# Substitutions at the interface of a minibinder and an Hpt domain

The site on this Hpt domain-containing protein from Oscillospiraceae poses a mixed chemical problem. Its helices expose nonpolar side chains among charged and polar ones, so a binder must exclude water from the former without stranding the latter. The starting design is a 76-residue minibinder that approaches with a strand, a helix and adjoining loops. All structures and binding outcomes here are computational estimates, and none has been measured.

Target sequence: MKLEQAADSLKMDLKTTLSRFGGQEQLLMRFLTRLPGDPTFRQLEDAMAAKDWKMVEMSAHTLKGVAANLGLEELRFACDAVVVAVRQGRTEQLPQLMPAVREAFESACRIIGQLEG

Starting design: MSEEDLRRMREEGLILIRKYGFSVDEDRPFIELKNGEPYVYFYDEDGNELTFVIDAEDADEFLRDLEYFLEIASER

Predicted structure:
């Protein structure tokens, strides 16, 4: 799968996203291909299991930032909802918010895993 | 975001950028707001401009996210 096809599947605005990387396709590819192996989502899930709400907020915020710069809007929105809930002290909402984060992350990882250099 | 946060972002952010081998244009701010969104501008060794949005509530969040991006961008 070529970068343009993957961007379409990811619903990524490729032009805007690529411009953040100085137009360097190989750099954007490095960030994208690193995402499936990135420890942040695992850290978010581990923090949820431990009820470590500070770590949940920090991990979700990092993932939100990654998603924003990669143009992954579904993942960004899902992570933002988690961050907002923790900041508002509404941690009882987190279990119902996490499925959207997991689905968006796993969907992005499946598409990214089909990328060719 | 406090004046102290902004000072820390500028001072400590520059240290981080240089730590990872990037540079800034010293004649202009490397952190700018566009439509209320904070953007960070820096340059690699080849002169390519990198521009990332870092939406943070304080200096600690800003610096953490900045370092995350710098580390990945500096890999080979």
């Amino acid at each position: 799968m070529k970068l343009e096809q993957a961007a379409d599947s990811l619903k990524m605005d490729l032009k805007t996203t690529l411009s953040r990387f100085g137009g360097q396709e190989q750099l954007l590819m490095r960030f994208l291909t690193r995402l499936p192996g990135d420890p942040t989502f695992r850290q978010l899930e581990d923090a949820m299991a431990a009820k470590d709400w500070k770590m949940v907020e920090m991990s979700a915020h990092t993932l939100k930032g990654v998603a924003a710069n990669l143009g992954l809007e579904e993942l960004r929105f899902a992570c933002d909802a988690v961050v907002v809930a923790v900041r508002q002290g509404r941690t009882e909402q987190l279990p119902q918010l996490m499925p959207a984060v997991r689905e968006a992350f796993e969907s992005a990882c499946r598409i990214i895993g089909q990328l060719e250099g | 975001m406090s004046e102290e946060d902004l000072r820390r972002m500028r001072e400590e952010g520059l240290i981080l950028i240089r730590k990872y081998g990037f540079s800034v244009d010293e004649d202009r701010p490397f952190i700018e707001l566009k439509n209320g969104e904070p953007y960070v501008y820096f340059y690699d060794e080849d002169g390519n401009e990198l521009t990332f949005v870092i939406d943070a509530e304080d200096a600690d969040e800003f610096l953490r996210d900045l370092e995350y991006f710098l580390e990945i961008a500096s890999e080979r």

Each step modifies the parent sequence, meaning the best design so far. Target residues are labelled as such, and all others belong to the binder.

## The third strand and second helix

Step 1 combines L50->Y with D65->Y and is predicted to bind far worse. On the strand, Y50 gives up leucine's contact with target F21 and hydrogen bonds to target Q24. On the helix, Y65 keeps a bond to target H61 and extends to target T62. The rings may be too bulky here despite their added bonds.

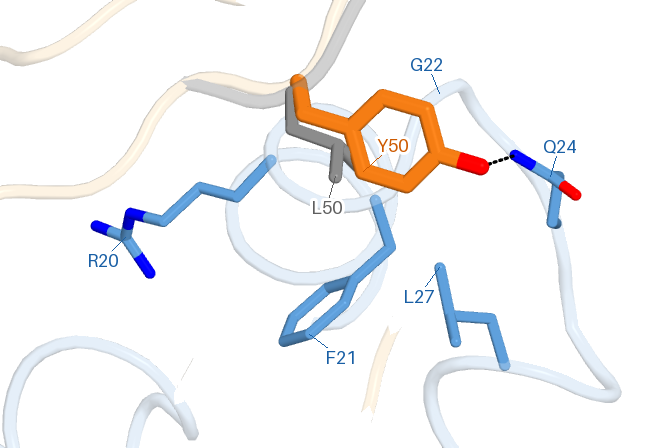
L50->Y near target F21, Q24 and L27, with the old side chain gray, the new one orange and target residues blue. Only one of the repeated predictions is pictured each time, with dashes for its possible hydrogen bonds; the text goes by what most predictions agree on, which may be fewer bonds.

Step 2, V53->A with E57->R, is predicted to be neutral and is not kept. Position 53 bonds to target N69 through its backbone, which alanine preserves. R57 trades a salt bridge to target R87 for one to target E57, which may offset its own proximity to a like charge.

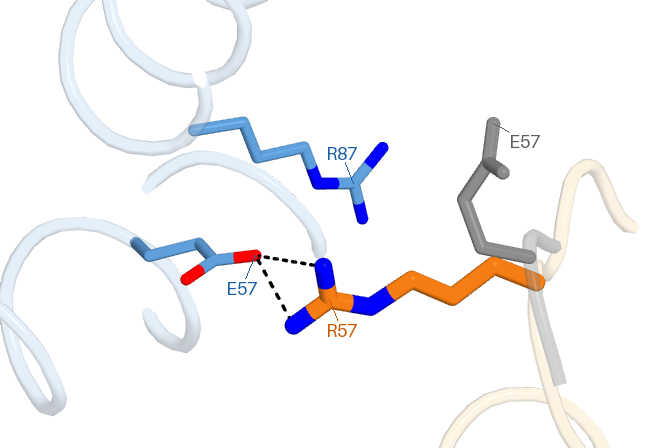
Binder substitution E57->R beside target E57 and R87.

In step 3, E49->R, A56->R and S74->R come out behind in the prediction. R56 gains hydrogen bonds to target H61 and T62, while the other arginines add no contacts. Losses elsewhere may outweigh that gain, including the salt bridge from D55 to target K64.

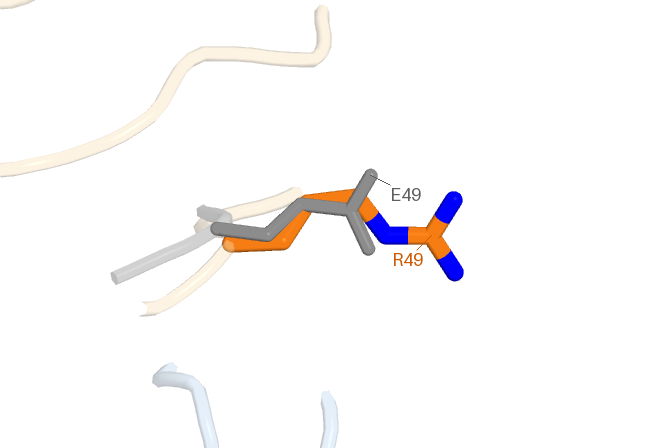
E49->R, with no target residue near enough to draw.

Step 4 introduces L50->Y, T51->Y and E75->D and is far inferior by the score. Y51 keeps its backbone bond to target R20, and D75 still pairs with target R34. Y50 again leaves target F21. Its presence in another large decline casts suspicion on it, although it is never tested alone.

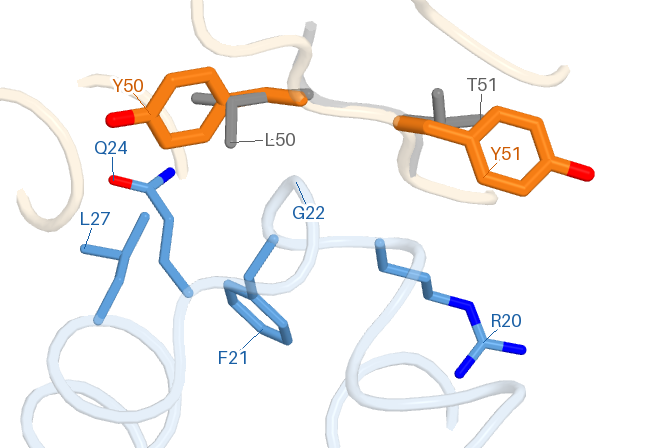
L50->Y and T51->Y among target R20, F21, G22, Q24 and L27.

Step 5, with V53->A, Y68->F and F69->P, is predicted to be strongly deleterious. The complex cannot be modelled reliably, so the new contacts are unknown. Proline plausibly distorts the helix where F69 lay against target F31, V66 and N69, and F68 lacks a hydroxyl to offer target D38.

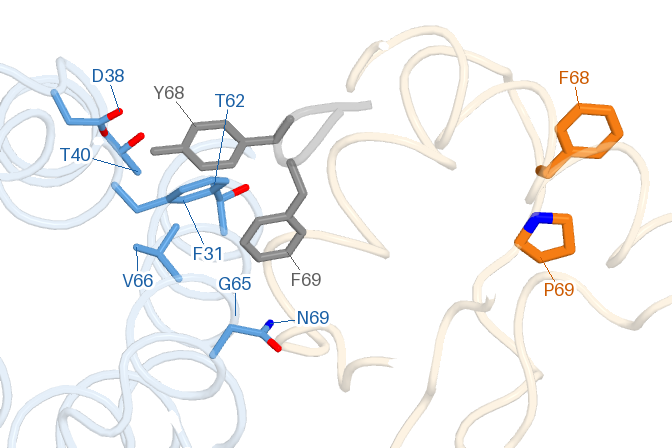
F69->P and Y68->F laid onto the earlier design's pose, near target F31, D38, V66 and N69.

## The helix face and its flanking loops

Step 6 makes K34->I, D55->E and F69->L, which together are predicted to be beneficial and enter the parent sequence. The longer E55 forms salt bridges with target R76 as well as target K64. L69 retains only target V66 among phenylalanine's partners, but F52 now meets target F31 and Y68 bonds to target R34, suggesting that the smaller residue lets its neighbours settle. I34 has no persistent contact, and the individual contributions cannot be separated.

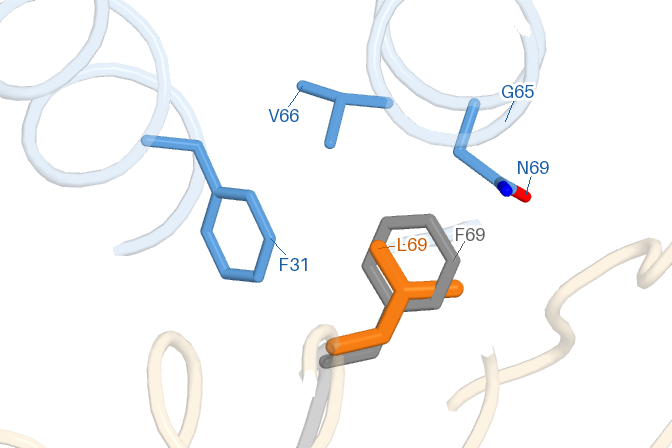
F69->L beside target F31, G65, V66 and N69.

With E55->Y, R64->L and E75->K, step 7 is predicted to bind worse. Y55 rests against target K64 and A68 but cannot form salt bridges, and K75 forfeits the pairing with target R34. L64 largely withdraws from target M58. Removing acids that face basic residues is a likely cost.

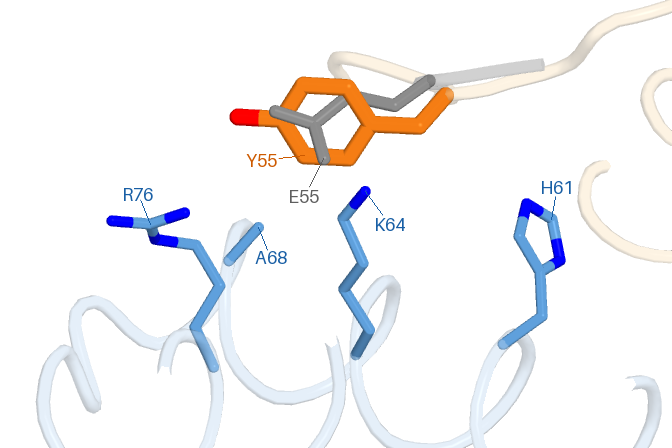
E55->Y near target H61, K64, A68 and R76.

## The sheet and its edge

Step 8 pairs E37->I with E49->K and comes out ahead in the prediction, so both substitutions carry forward. Position 37 makes no lasting contact before or after, and K49 keeps the backbone bond to target G22. T51 gains packing against target R20, while F52 loses target F21 and N69. These contacts do not explain the improvement.

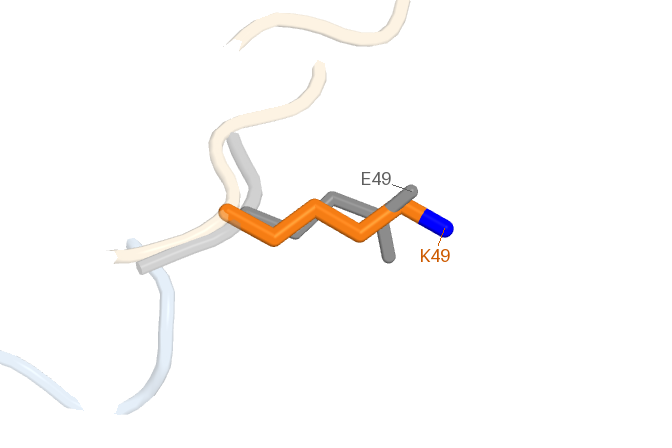
E49->K, with no target residue within drawing distance.

In step 9, K49->V, V53->S and D65->S are inferior by the score. The new residues preserve the hydrogen bonds to target G22, N69 and H61, respectively. The cost may be indirect, as L50 separates from target F21, T51 stops packing against target R20, and Y68 no longer rests on target D38.

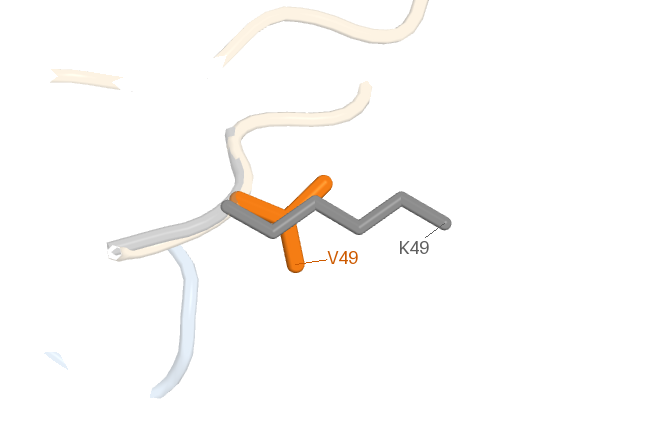
K49->V, with no target residue close enough to appear.

## The helix contacts and the preceding loop

Step 10, E57->K with Y68->W, is predicted to bind much worse. K57 switches salt-bridge partners much as arginine did in the neutral step 2, which points toward position 68. Tryptophan reaches target F31 and still bonds to target D38, but lacks tyrosine's bonds to target R34 and T40. A hydroxyl, able to both donate and accept, seems better suited to this polar cluster.

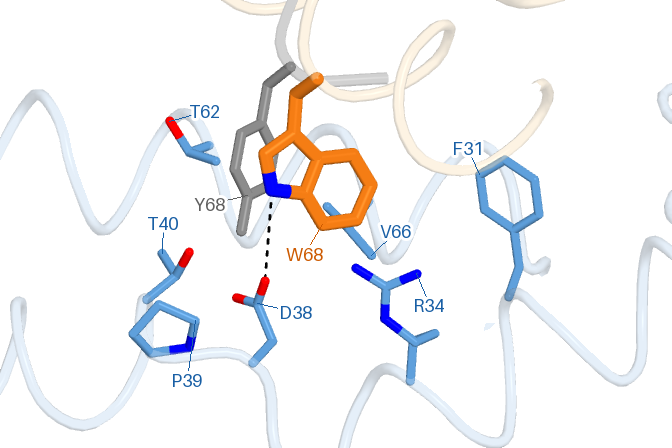
Y68->W among target F31, R34, D38, T40 and V66.

Step 11 combines L50->V, E57->P and L69->F and falls far behind in the prediction. The shorter V50 only grazes the target, and P57 loses the salt bridge to target R87. F69 regains target F31 and N69, yet Y68 loses its bond to target R34, so wider packing at position 69 may come at a neighbour's expense.

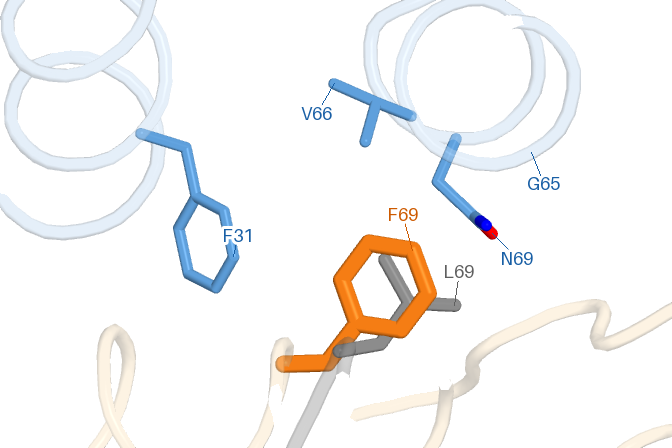
L69->F beside target F31, G65, V66 and N69.

The substitutions of step 12, E57->S, L69->F and E75->M, are predicted to be deleterious. S57 and M75 remove the salt bridges to target R87 and R34, respectively. Phenylalanine again touches more of the target than leucine does, and again coincides with loss of the bond from Y68 to target R34.

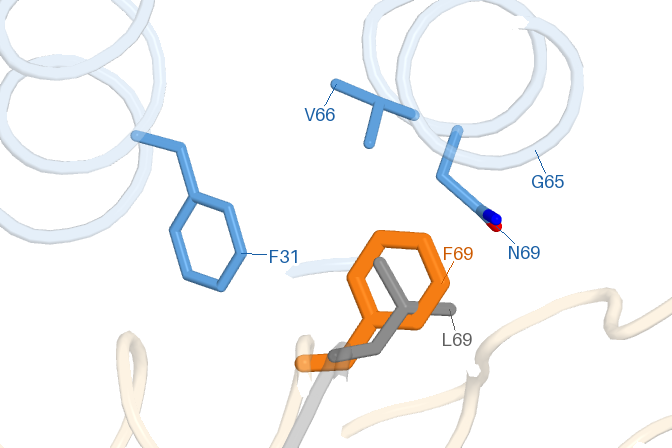
L69->F in this variant, with target F31, G65, V66 and N69.

Step 13 carries K49->H, F52->E and E57->Q and is far inferior by the score. H49 keeps its backbone bond, while Q57 stays against target R87 without a salt bridge. E52 abandons the ring's contact with target F31. A carboxylate in this nonpolar setting is costly to desolvate and is a plausible main cause.

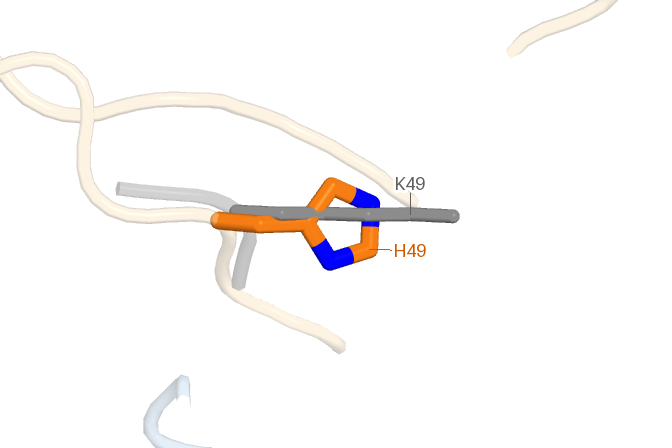
K49->H, with no target residue near enough to show.

For step 14, E57->V, R64->H and L69->I, the predicted binding is much worse. V57 cannot pair electrostatically with target R87, H64 loses target M58, and I69 loses target V66. Isoleucine matches leucine in size but branches nearer the backbone, so shape may matter at position 69.

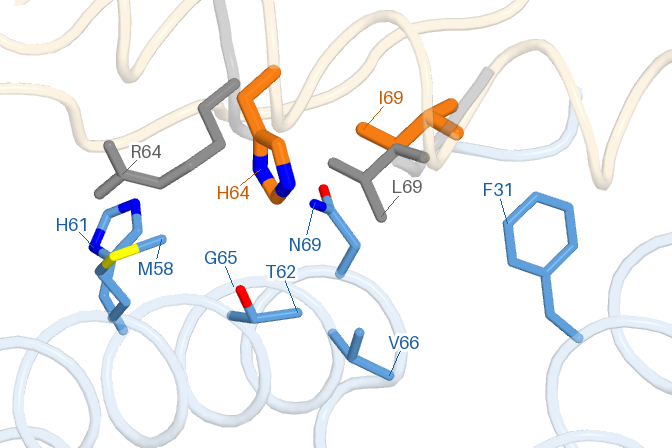
L69->I and R64->H near target F31, M58, T62, V66 and N69.

## The C-terminal end and the strands

Step 15, D44->N with E75->I, comes out behind in the prediction. Position 44 remains only marginally in touch with target Q24. I75 lies against target R34 but cannot balance its charge, and the bonds from Y68 to target R34 and from A73 to target R30 disappear. Nonpolar contact appears a poor replacement for the acid.

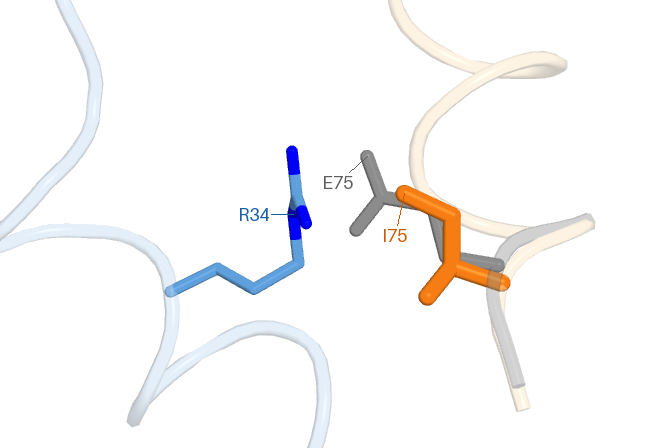
E75->I beside target R34.

In step 16, Y39->H, L50->I and V53->I are about level by the score, leaving the parent sequence unchanged. H39 makes no stable contact. I50 keeps target L27 but loses target F21, while I53 gains target R20, so loss and gain may cancel. Losing target F21 is therefore unlikely to explain the Y50 results by itself.

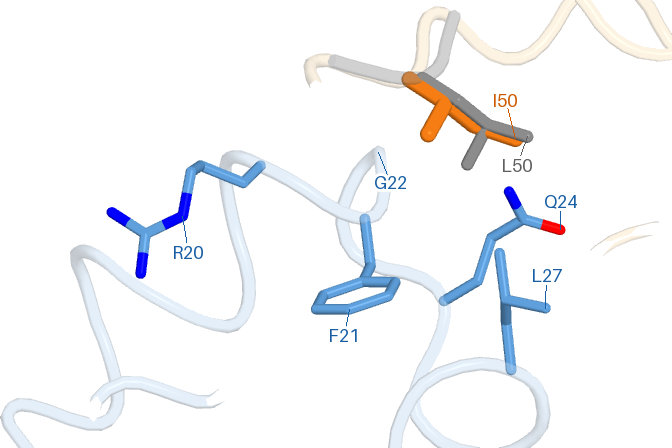
L50->I near target R20, F21, Q24 and L27.

Step 17 introduces P38->F, V53->I and S74->A, is predicted to bind better, and is retained. I53 keeps its backbone bond and adds packing against target R20, A68 and N69, and L69 also reaches target N69. F38 has no steady partner, and A74 only brushes target R30. The extra bulk of I53 is a plausible contributor, although it is not isolated and was also present in the neutral step 16.

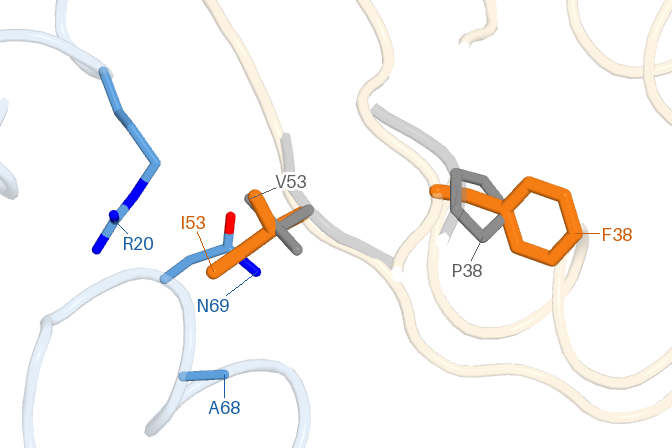
V53->I and P38->F, with target R20, A68 and N69.

## The whole interface

The design from step 17 is the best overall and is predicted to bind far better than the start, with a confidently modelled interface. It carries K34->I, E37->I, P38->F, E49->K, V53->I, D55->E, F69->L and S74->A.

Final design: MSEEDLRRMREEGLILIRKYGFSVDEDRPFIELINGIFYVYFYDEDGNKLTFIIEAEDADEFLRDLEYLLEIAAER

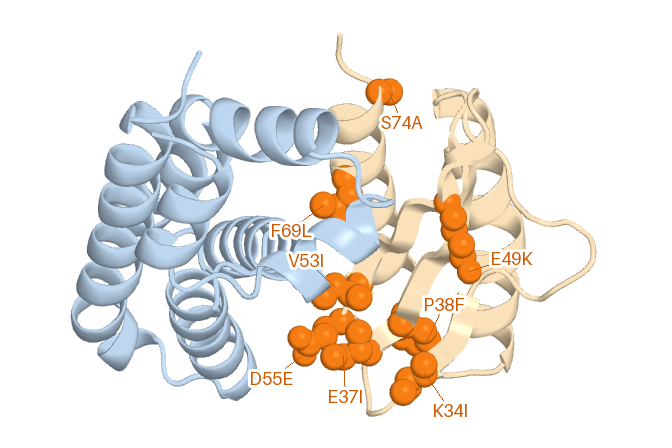
The final complex, with the target pale blue, the binder pale orange and side chains that differ from the start as orange spheres.

Because every step changes several residues, the preferences at single positions are inferences. The predictions favor a strand whose backbone bonds to target R20 and N69 and whose packing side chains are nonpolar: leucine or possibly isoleucine at 50, phenylalanine at 52 and isoleucine at 53. On the helix, they favor leucine at 69 against target V66, tyrosine at 68 for target R34, D38 and T40, and the long R64 against target M58. E61 and D65 bond to target H61, while the unvaried I72 and A73 cover target F31.

In the loops, the predictions favor glutamate at 55 for target K64 and R76, and at 75 for target R34. Glutamate at 57 pairs with target R87, though arginine appears tolerated there. They disfavor designs with tyrosine or valine at 50, an acid at 52, tryptophan at 68, a replacement for leucine at 69, or no negative charge at 55 or 75.